Designing a nanobody against a putative integron gene cassette protein

The target is a putative integron gene cassette protein from bacteria: MVELTKEFLELEGVIARKSLLDAIQSDQSNPGCERRTFNFNLFDVEIDYVSGSVTVEDAISPCRDELVPLAAFLDVLRSV

The starting nanobody, numbered sequentially along its chain, is: QVQLVESGGGLVQPGGSLRLSCAASGFDFDDYSMGWYRQAPGKQRELVARFLEEGFGFYADSVKGRFTISGDNAKNTVYLQMNSLKPEDTAVYYCNAPDFSDGSSSSDYDYWGQGTQVTVSS

In silico complex, binder last:
């Protein structure tokens, strides 16, 4: 399920999408780190290359979170 | 039932090459980022490579430039091409399929193959 991920992109908008795509593209060219963390206004995102996963977490209500495969996250990110 | 079947291990001299294969069944391959781990005697199991998407793999520093992970979604198979092998690469190599269905990235719930021995020795 990617419901929280879609909500995140709707609420944080173009700047969040661009930041994530730029970072992932940079890591694809030179994957030197195991994970990246992004603290947006309403959500926190962690990309974990070791497990191949992404966590999206509501920053105000942290029990609201979603763990998705990186491939699924990229599909959603690229489709908006 | 998820099953992971590894093949391709063996004995090779330093500088040699091996290609490991892991055939997966029982799940939608597109939803999982398959990986290879290894464990040498007396050491903790460590990630070797994670297949993230075509043309994009994450590698342990010790294998960068020598190992290549690739996937064939049509066959539900991930490969590890190991070149320029060193005695330090000697280990049991395990195929891994992460399971995120319980909301955790913990490897305790991942799927693992039986392991295939790779021995690099003169």
């Amino acid at each position: 399920m990617v419901e929280l991920t879609k909500e995140f992109l709707e609420l944080e908008g173009v700047i969040a999408r661009k930041s994530l795509l730029d970072a992932i593209q940079s890591d694809q060219s030179n994957p030197g780190c195991e994970r990246r963390t992004f603290n947006f206004n309403l959500f926190d995102v962690e990309i974990d290359y070791v497990s191949g996963s992404v966590t999206v977490e509501d920053a105000i209500s942290p029990c609201r979170d979603e763990l998705v495969p990186l491939a699924a996250f990229l599909d959603v990110l690229r489709s908006v | 039932q998820v099953q992971l079947v590894e093949s391709g291990g063996g004995l090779v001299q330093p500088g040699g090459s091996l290609r490991l294969s892991c055939a997966a069944s029982g799940f939608d391959f597109d939803d999982y980022s398959m990986g290879w781990y290894r464990q040498a005697p007396g050491k903790q199991r460590e990630l070797v490579a994670r297949f993230l998407e075509e043309g994009f793999g994450f590698y342990a520093d010790s294998v960068k430039g020598r190992f290549t992970i690739s996937g064939d979604n049509a066959k539900n198979t991930v490969y590890l091409q190991m070149n320029s092998l060193k005695p330090e690469d000697t280990a049991v190599y395990y195929c891994n399929a992460p399971d995120f269905s319980d909301g955790s990235s913990s490897s305790d719930y991942d799927y693992w193959g039986q392991g295939t021995q790779v021995t690099v020795s003169s």

All structures and binding outcomes here are computed predictions, not measurements.

1. The first round makes the swap S105→R in CDR3 of the starting design, our initial template. The predicted interaction with the target is essentially unaffected. Serine only grazes the target's S51, S53 and L67, whereas arginine forms salt bridges with E46 and D48, hydrogen-bonds to S53 and T55, and lies against L67. Such contacts would suggest a gain, so perhaps the cost of desolvating and ordering a long, charged side chain cancels them. The template stays.

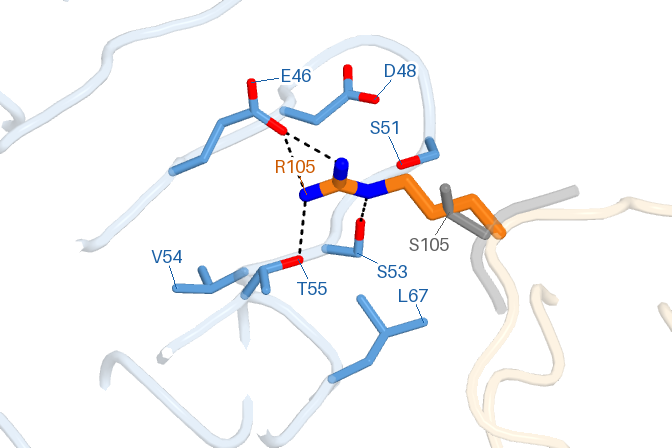
S105→R near target E46, D48, S53, T55 and L67, with the old side chain gray, the new one orange and target residues blue. Dashes in these pictures mark polar contacts in a single prediction; the text follows the consensus of the predictions, so the two can differ.

2. This round combines L52→W in CDR2 with F100→V in CDR3. The modelled affinity trails that of the template by a wide margin. In the template, L52 rests against the target's Y49 and L70, while F100 covers its S51, G52, S53, L67 and P69. The variant cannot be placed reliably and is dropped. Tryptophan may crowd the first site, or valine may underfill the second.

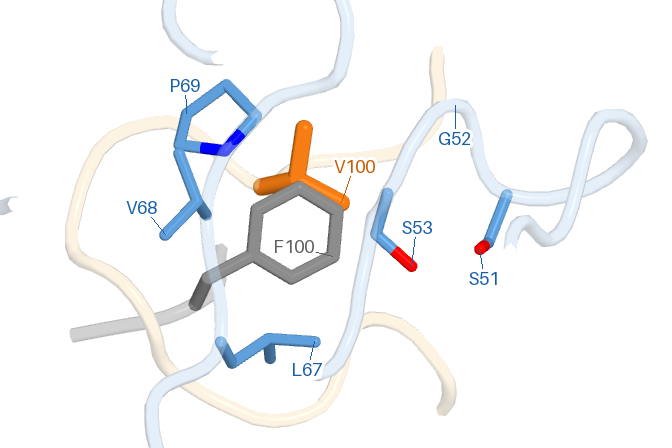
F100→V beside target S51, G52, S53, L67 and P69.

3. Next, F58→Y in CDR2 accompanies F100→L. There is reason to expect that binding is neither stronger nor weaker. Tyrosine keeps the ring against the target's E34 and Y49 but gives up V50, and the binder's F56 picks up target I24. Leucine loses target S51 and G52 yet still covers S53, L67 and P69, which suggests that a sizeable aliphatic group can replace the ring there. Neither swap is kept.

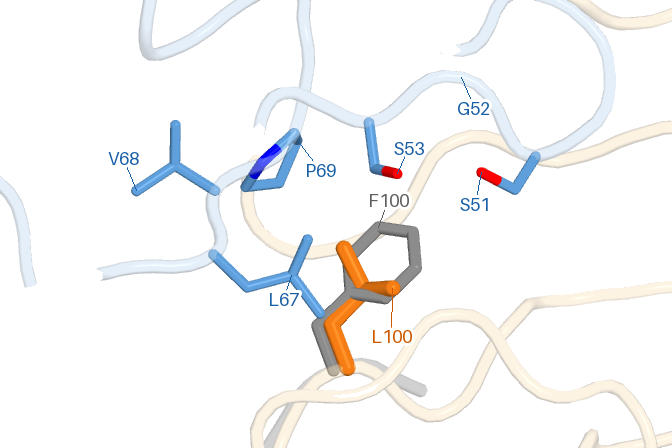
F100→L with target S53, L67, P69 and their neighbours.

4. The same positions now receive F58→M and F100→N. The computed interaction suffers badly, and no dependable binding arrangement emerges. Methionine removes the flat ring beside the target's Y49, and asparagine offers a polar amide to its nonpolar L67 and P69. Either could be costly, but this round cannot separate them.

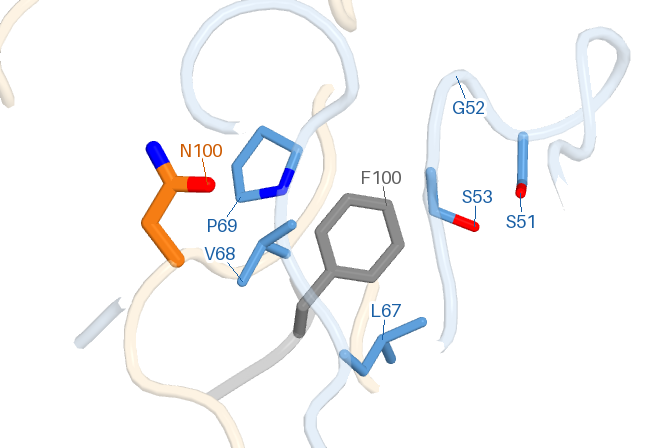
F100→N, laid onto the earlier design's pose, near target S53, L67 and P69.

5. Both P98→I and S104→R fall in CDR3. Their predicted affinity exceeds that of the template. Isoleucine settles against the target's S51, which proline only brushed, while arginine, like serine, hardly reaches target L67. Elsewhere, the binder's S33 gains a hydrogen bond to the backbone of target S51, and its F56 trades target D27 for I24. A closer fit around S51 is a plausible cause, although neither swap is tested alone. This variant becomes the template.

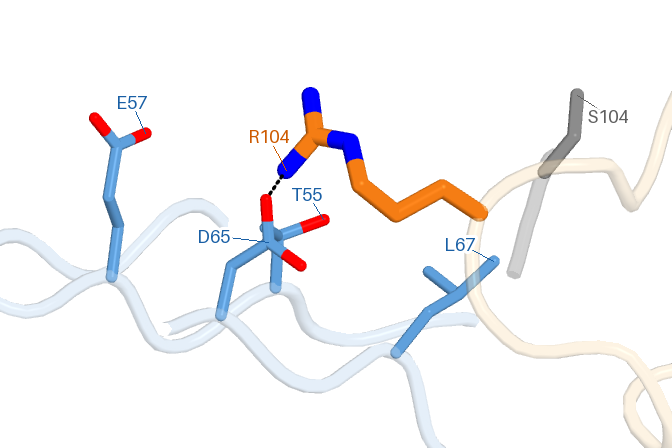
S104→R with target T55, E57, D65 and L67.

6. In CDR1, S33→T is tried alone. We can expect it to make binding stronger. Threonine preserves the hydrogen bond to the backbone of the target's S51 and adds packing against G52 and P69. The likely explanation is that its extra methyl group fills a small space without sacrificing the hydroxyl. T33 is carried forward.

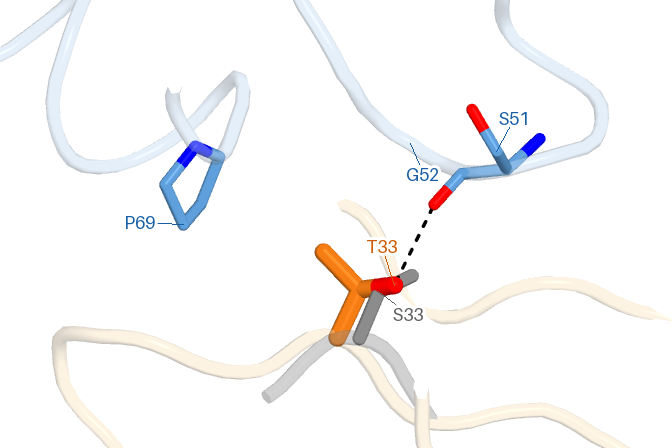
S33→T next to target S51, G52 and P69.

7. Here F56→V in CDR2 joins G103→Q and R104→H in CDR3. The modelled interaction suffers. F56 spans the target's I24, Q28 and Y49, but valine reaches only Q28, and the backbone of the binder's G55 loses its hydrogen bond to that glutamine. Q103 still hydrogen-bonds to the backbone of target L67, and H104 gives up only a marginal contact. The shrunken side chain at 56 is therefore the leading suspect, and the template stands.

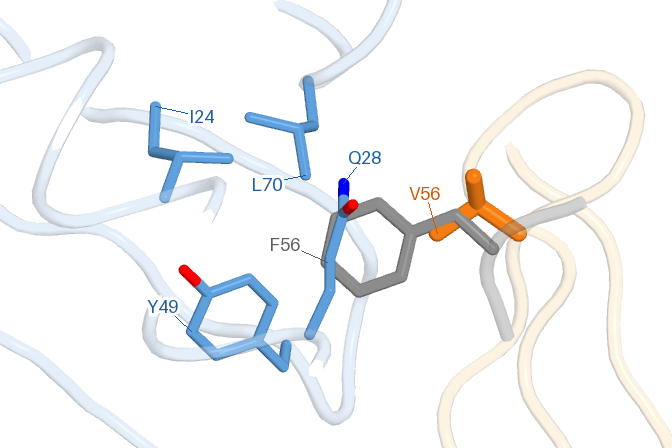
F56→V facing target I24, Q28, Y49 and L70.

8. Within CDR2, E53→S is paired with F56→H. The predicted affinity falls short of the template's. Serine forfeits the salt bridge to the target's R78 and merely skims A71 and L74. Histidine lies against target Q28 and hydrogen-bonds to it, but loses I24 and Y49, and the bond from the binder's G55 to Q28 goes too. The new polar contact apparently cannot repay the combined loss of charge pairing and nonpolar cover.

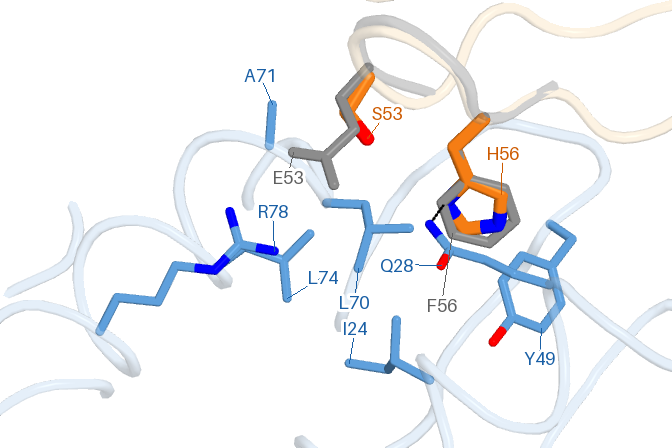
F56→H and E53→S with target I24, Q28, Y49, A71, L74 and R78.

9. This round brings together F58→M, F100→E and G103→W. There is reason to expect much weaker binding, and the variant finds no convincing position on the target. Glutamate would put a charge against the target's L67 and P69, and methionine again removes the ring beside its Y49. Tryptophan adds bulk where the binder's G103 pairs backbone to backbone with target L67. Any of these could contribute.

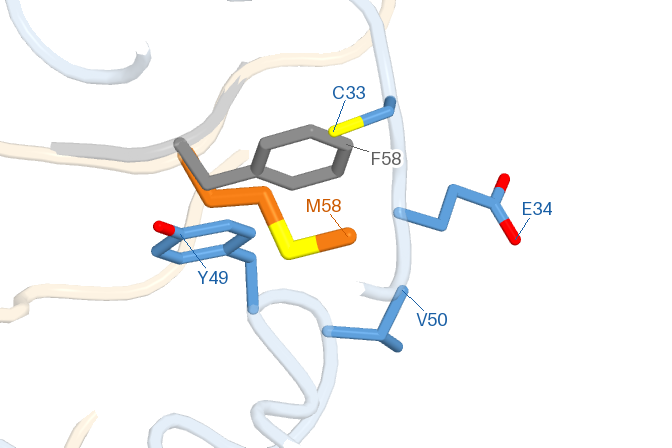
F58→M, laid onto the earlier design's pose, beside target C33, E34, Y49 and V50.

10. Now G103→Q and R104→H return, with D30→E in CDR1. The computed interaction is about the same. The binder's D30 and R104 only brush target P69 and L67, respectively, and their replacements make no lasting contact. Q103 retains a hydrogen bond to the L67 backbone. Since the CDR3 pair is tolerated here, F56→V looks all the more responsible for the loss in round 7. The template is unchanged.

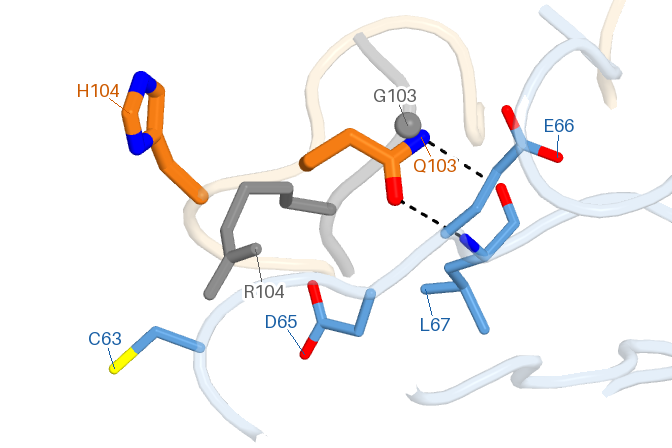
G103→Q and R104→H near target C63, D65, E66 and L67.

11. The CDR2 swaps E54→P and F56→W are combined with S105→R. The predicted affinity surpasses that of the template. Tryptophan keeps the target's I24, Q28 and Y49 and extends to L70, while R105 leans on target L67. Position 54 has no steady contact before or after, though proline may stiffen the loop. The gain comes despite lost backbone hydrogen bonds from the binder's G55 to target Q28 and from its G103 to target L67. Because S105→R made little difference in round 1, the larger ring is an attractive explanation, but it is not isolated. All three swaps enter the template.

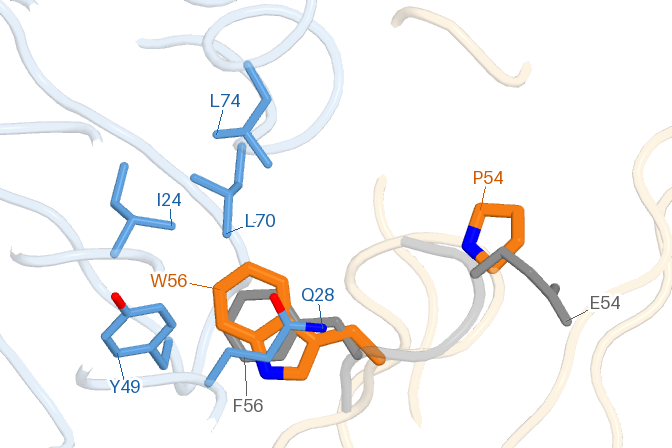
F56→W and E54→P with target I24, Q28, Y49, L70 and L74.

12. Next come F58→H in CDR2 and I98→V in CDR3. Binding is expected to weaken. F58 now lies against the target's C33, E34 and Y49, and histidine exchanges C33 for V50. Valine, a carbon smaller than isoleucine, scarcely reaches target S51. The binder's F100 gains target V68 and its G103 recovers the backbone bond to L67, evidently without making up the difference. A more polar ring, looser packing at S51, or both may be responsible.

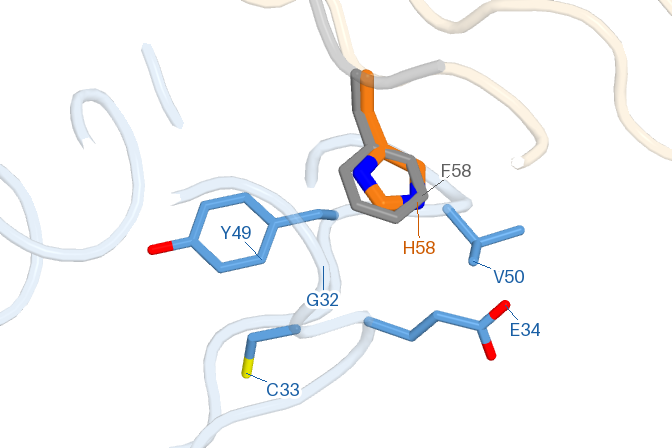
F58→H beside target G32, C33, E34, Y49 and V50.

13. The swap F58→K is made on its own. The predicted interaction suffers. Lysine hydrogen-bonds to the backbone of the target's C33 and still runs along E34 and Y49, but forms no salt bridge with E34. The binder's G103 regains its bond to target L67, while its L52 loses contact with target Y49. The site seems to prefer an aromatic face to a flexible, charged chain, perhaps partly because the ring supports neighbouring packing.

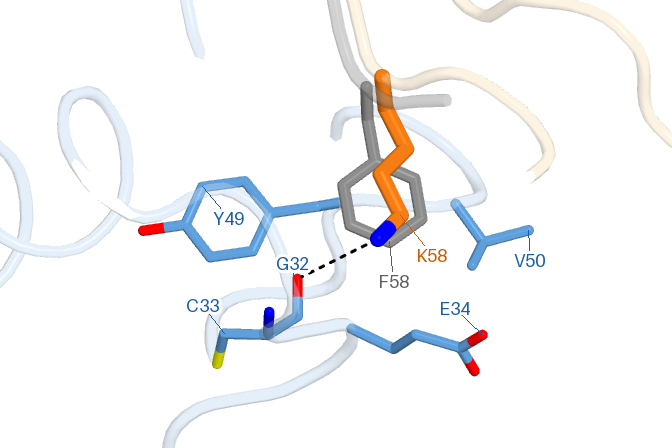
F58→K with target C33, E34, Y49 and adjacent residues.

14. This round pairs D30→S with F58→Y. The modelled affinity roughly equals the template's. Tyrosine holds the target's E34 and Y49 and trades C33 for V50. Histidine made the same trade in round 12, so that shift alone does not explain the earlier loss. S30 only grazes target M1 and P69, and the binder's D31 slips off M1. As in round 3, tyrosine looks acceptable at 58, but the template stays.

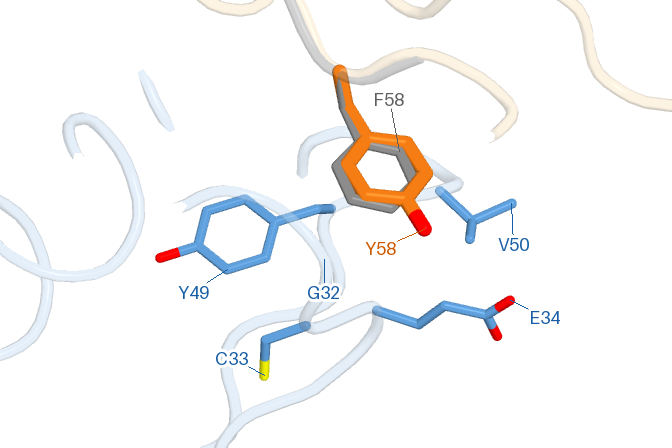
F58→Y near target C33, E34, Y49 and V50.

15. In CDR1, Y32→R and T33→E are tried along with F58→I in CDR2. There is reason to expect far weaker binding, with no trustworthy model of the complex. Y32 has only a glancing contact with the target's P69, but T33 fits closely against its S51, G52 and P69, where a longer, charged glutamate would probably be hard to accommodate. Isoleucine also removes the ring at 58, so the blame cannot be assigned to one swap.

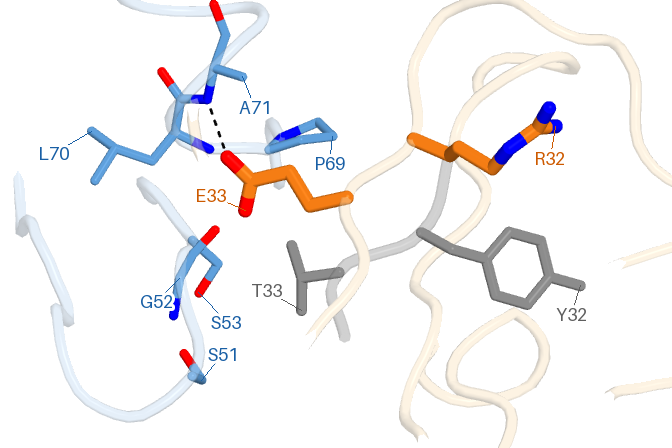
T33→E and Y32→R with target S51, G52, S53, P69, L70 and A71.

16. The swap D31→N replaces a CDR1 carboxylate with an amide. The computed interaction is largely unaffected. Aspartate rests against the target's M1, whereas asparagine only brushes M1 and P69, and the binder's K64 gains a hydrogen bond to the backbone of target P31. These changes appear either minor or mutually offsetting, and D31 is retained.

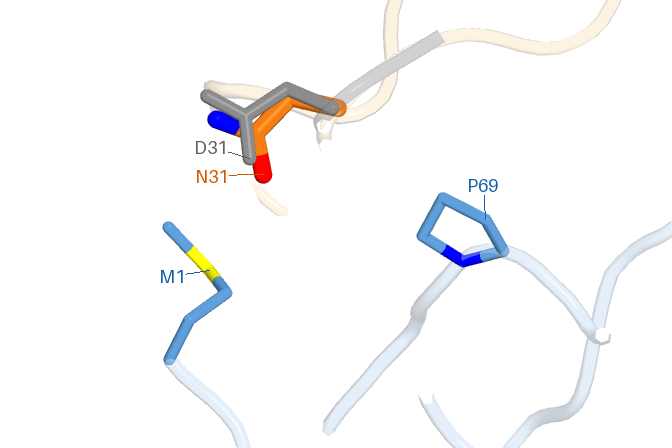
D31→N beside target M1 and P69.

17. Here R50→Y and L52→P in CDR2 accompany R104→E in CDR3. The predicted affinity lags far behind the template's, and the variant's placement is too uncertain to read contacts from. In the template, R50 hydrogen-bonds to the backbone of the target's V50 and lies along V50 and S51, an arrangement tyrosine is unlikely to reproduce. Proline could distort CDR2 and remove L52's packing against target Y49 and L70. R104 has little contact, so the CDR2 swaps are the likelier causes.

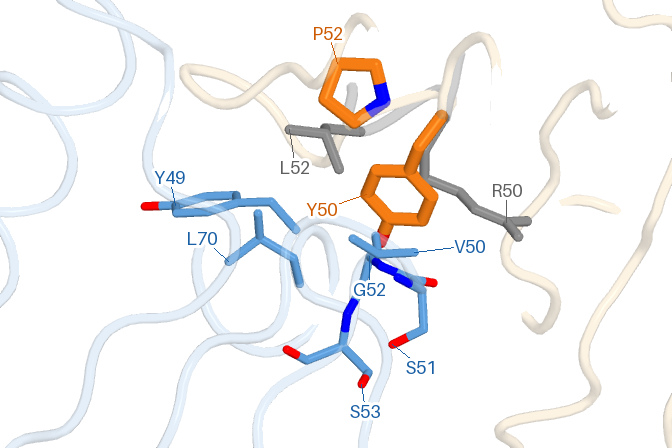
R50→Y and L52→P, laid onto the earlier design's pose, near target Y49, V50, S51 and L70.

The best design is the template from round 11, which carries S33→T, E54→P, F56→W, P98→I, S104→R and S105→R. It is predicted to bind far better than the starting nanobody, with a confidently modelled interface.

Its sequence is: QVQLVESGGGLVQPGGSLRLSCAASGFDFDDYTMGWYRQAPGKQRELVARFLEPGWGFYADSVKGRFTISGDNAKNTVYLQMNSLKPEDTAVYYCNAIDFSDGRRSSDYDYWGQGTQVTVSS

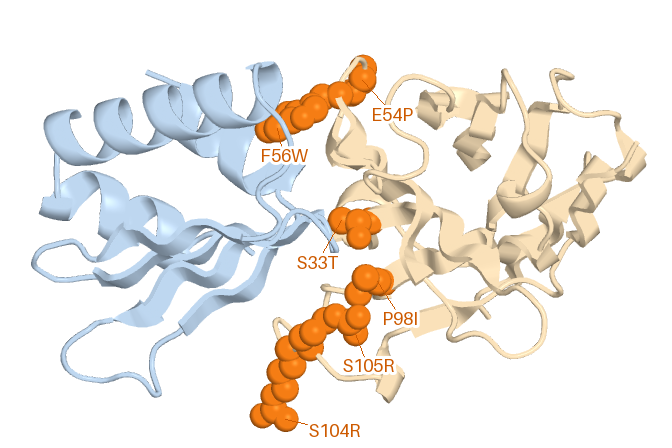
The final complex, with the target pale blue, the binder pale orange and side chains that differ from the start as orange spheres.

The predictions favor a binder that covers the target around Y49 and around L67 and P69 with substantial nonpolar side chains. In CDR2, that means a large aromatic at 56, tryptophan in the best design, and phenylalanine or tyrosine at 58. In CDR3, it means phenylalanine or leucine at 100, probably helped by isoleucine at 98. Threonine at 33, which hydrogen-bonds to the target's S51 backbone while fitting against G52 and P69, is the only gain traced to a single swap.

The binder's L47 and R50 against target V50, its L52 against Y49 and L70, and its E53 paired with R78 also look worth keeping, although none is tested alone. Positions 30, 31, 104 and 105 appear more forgiving. The predictions argue against small or polar replacements at 56 and 100, loss of the benzene ring at 58, and probably a charge at 33. Extra salt bridges or hydrogen bonds do not by themselves promise better predicted binding, especially when they come at the expense of nonpolar packing.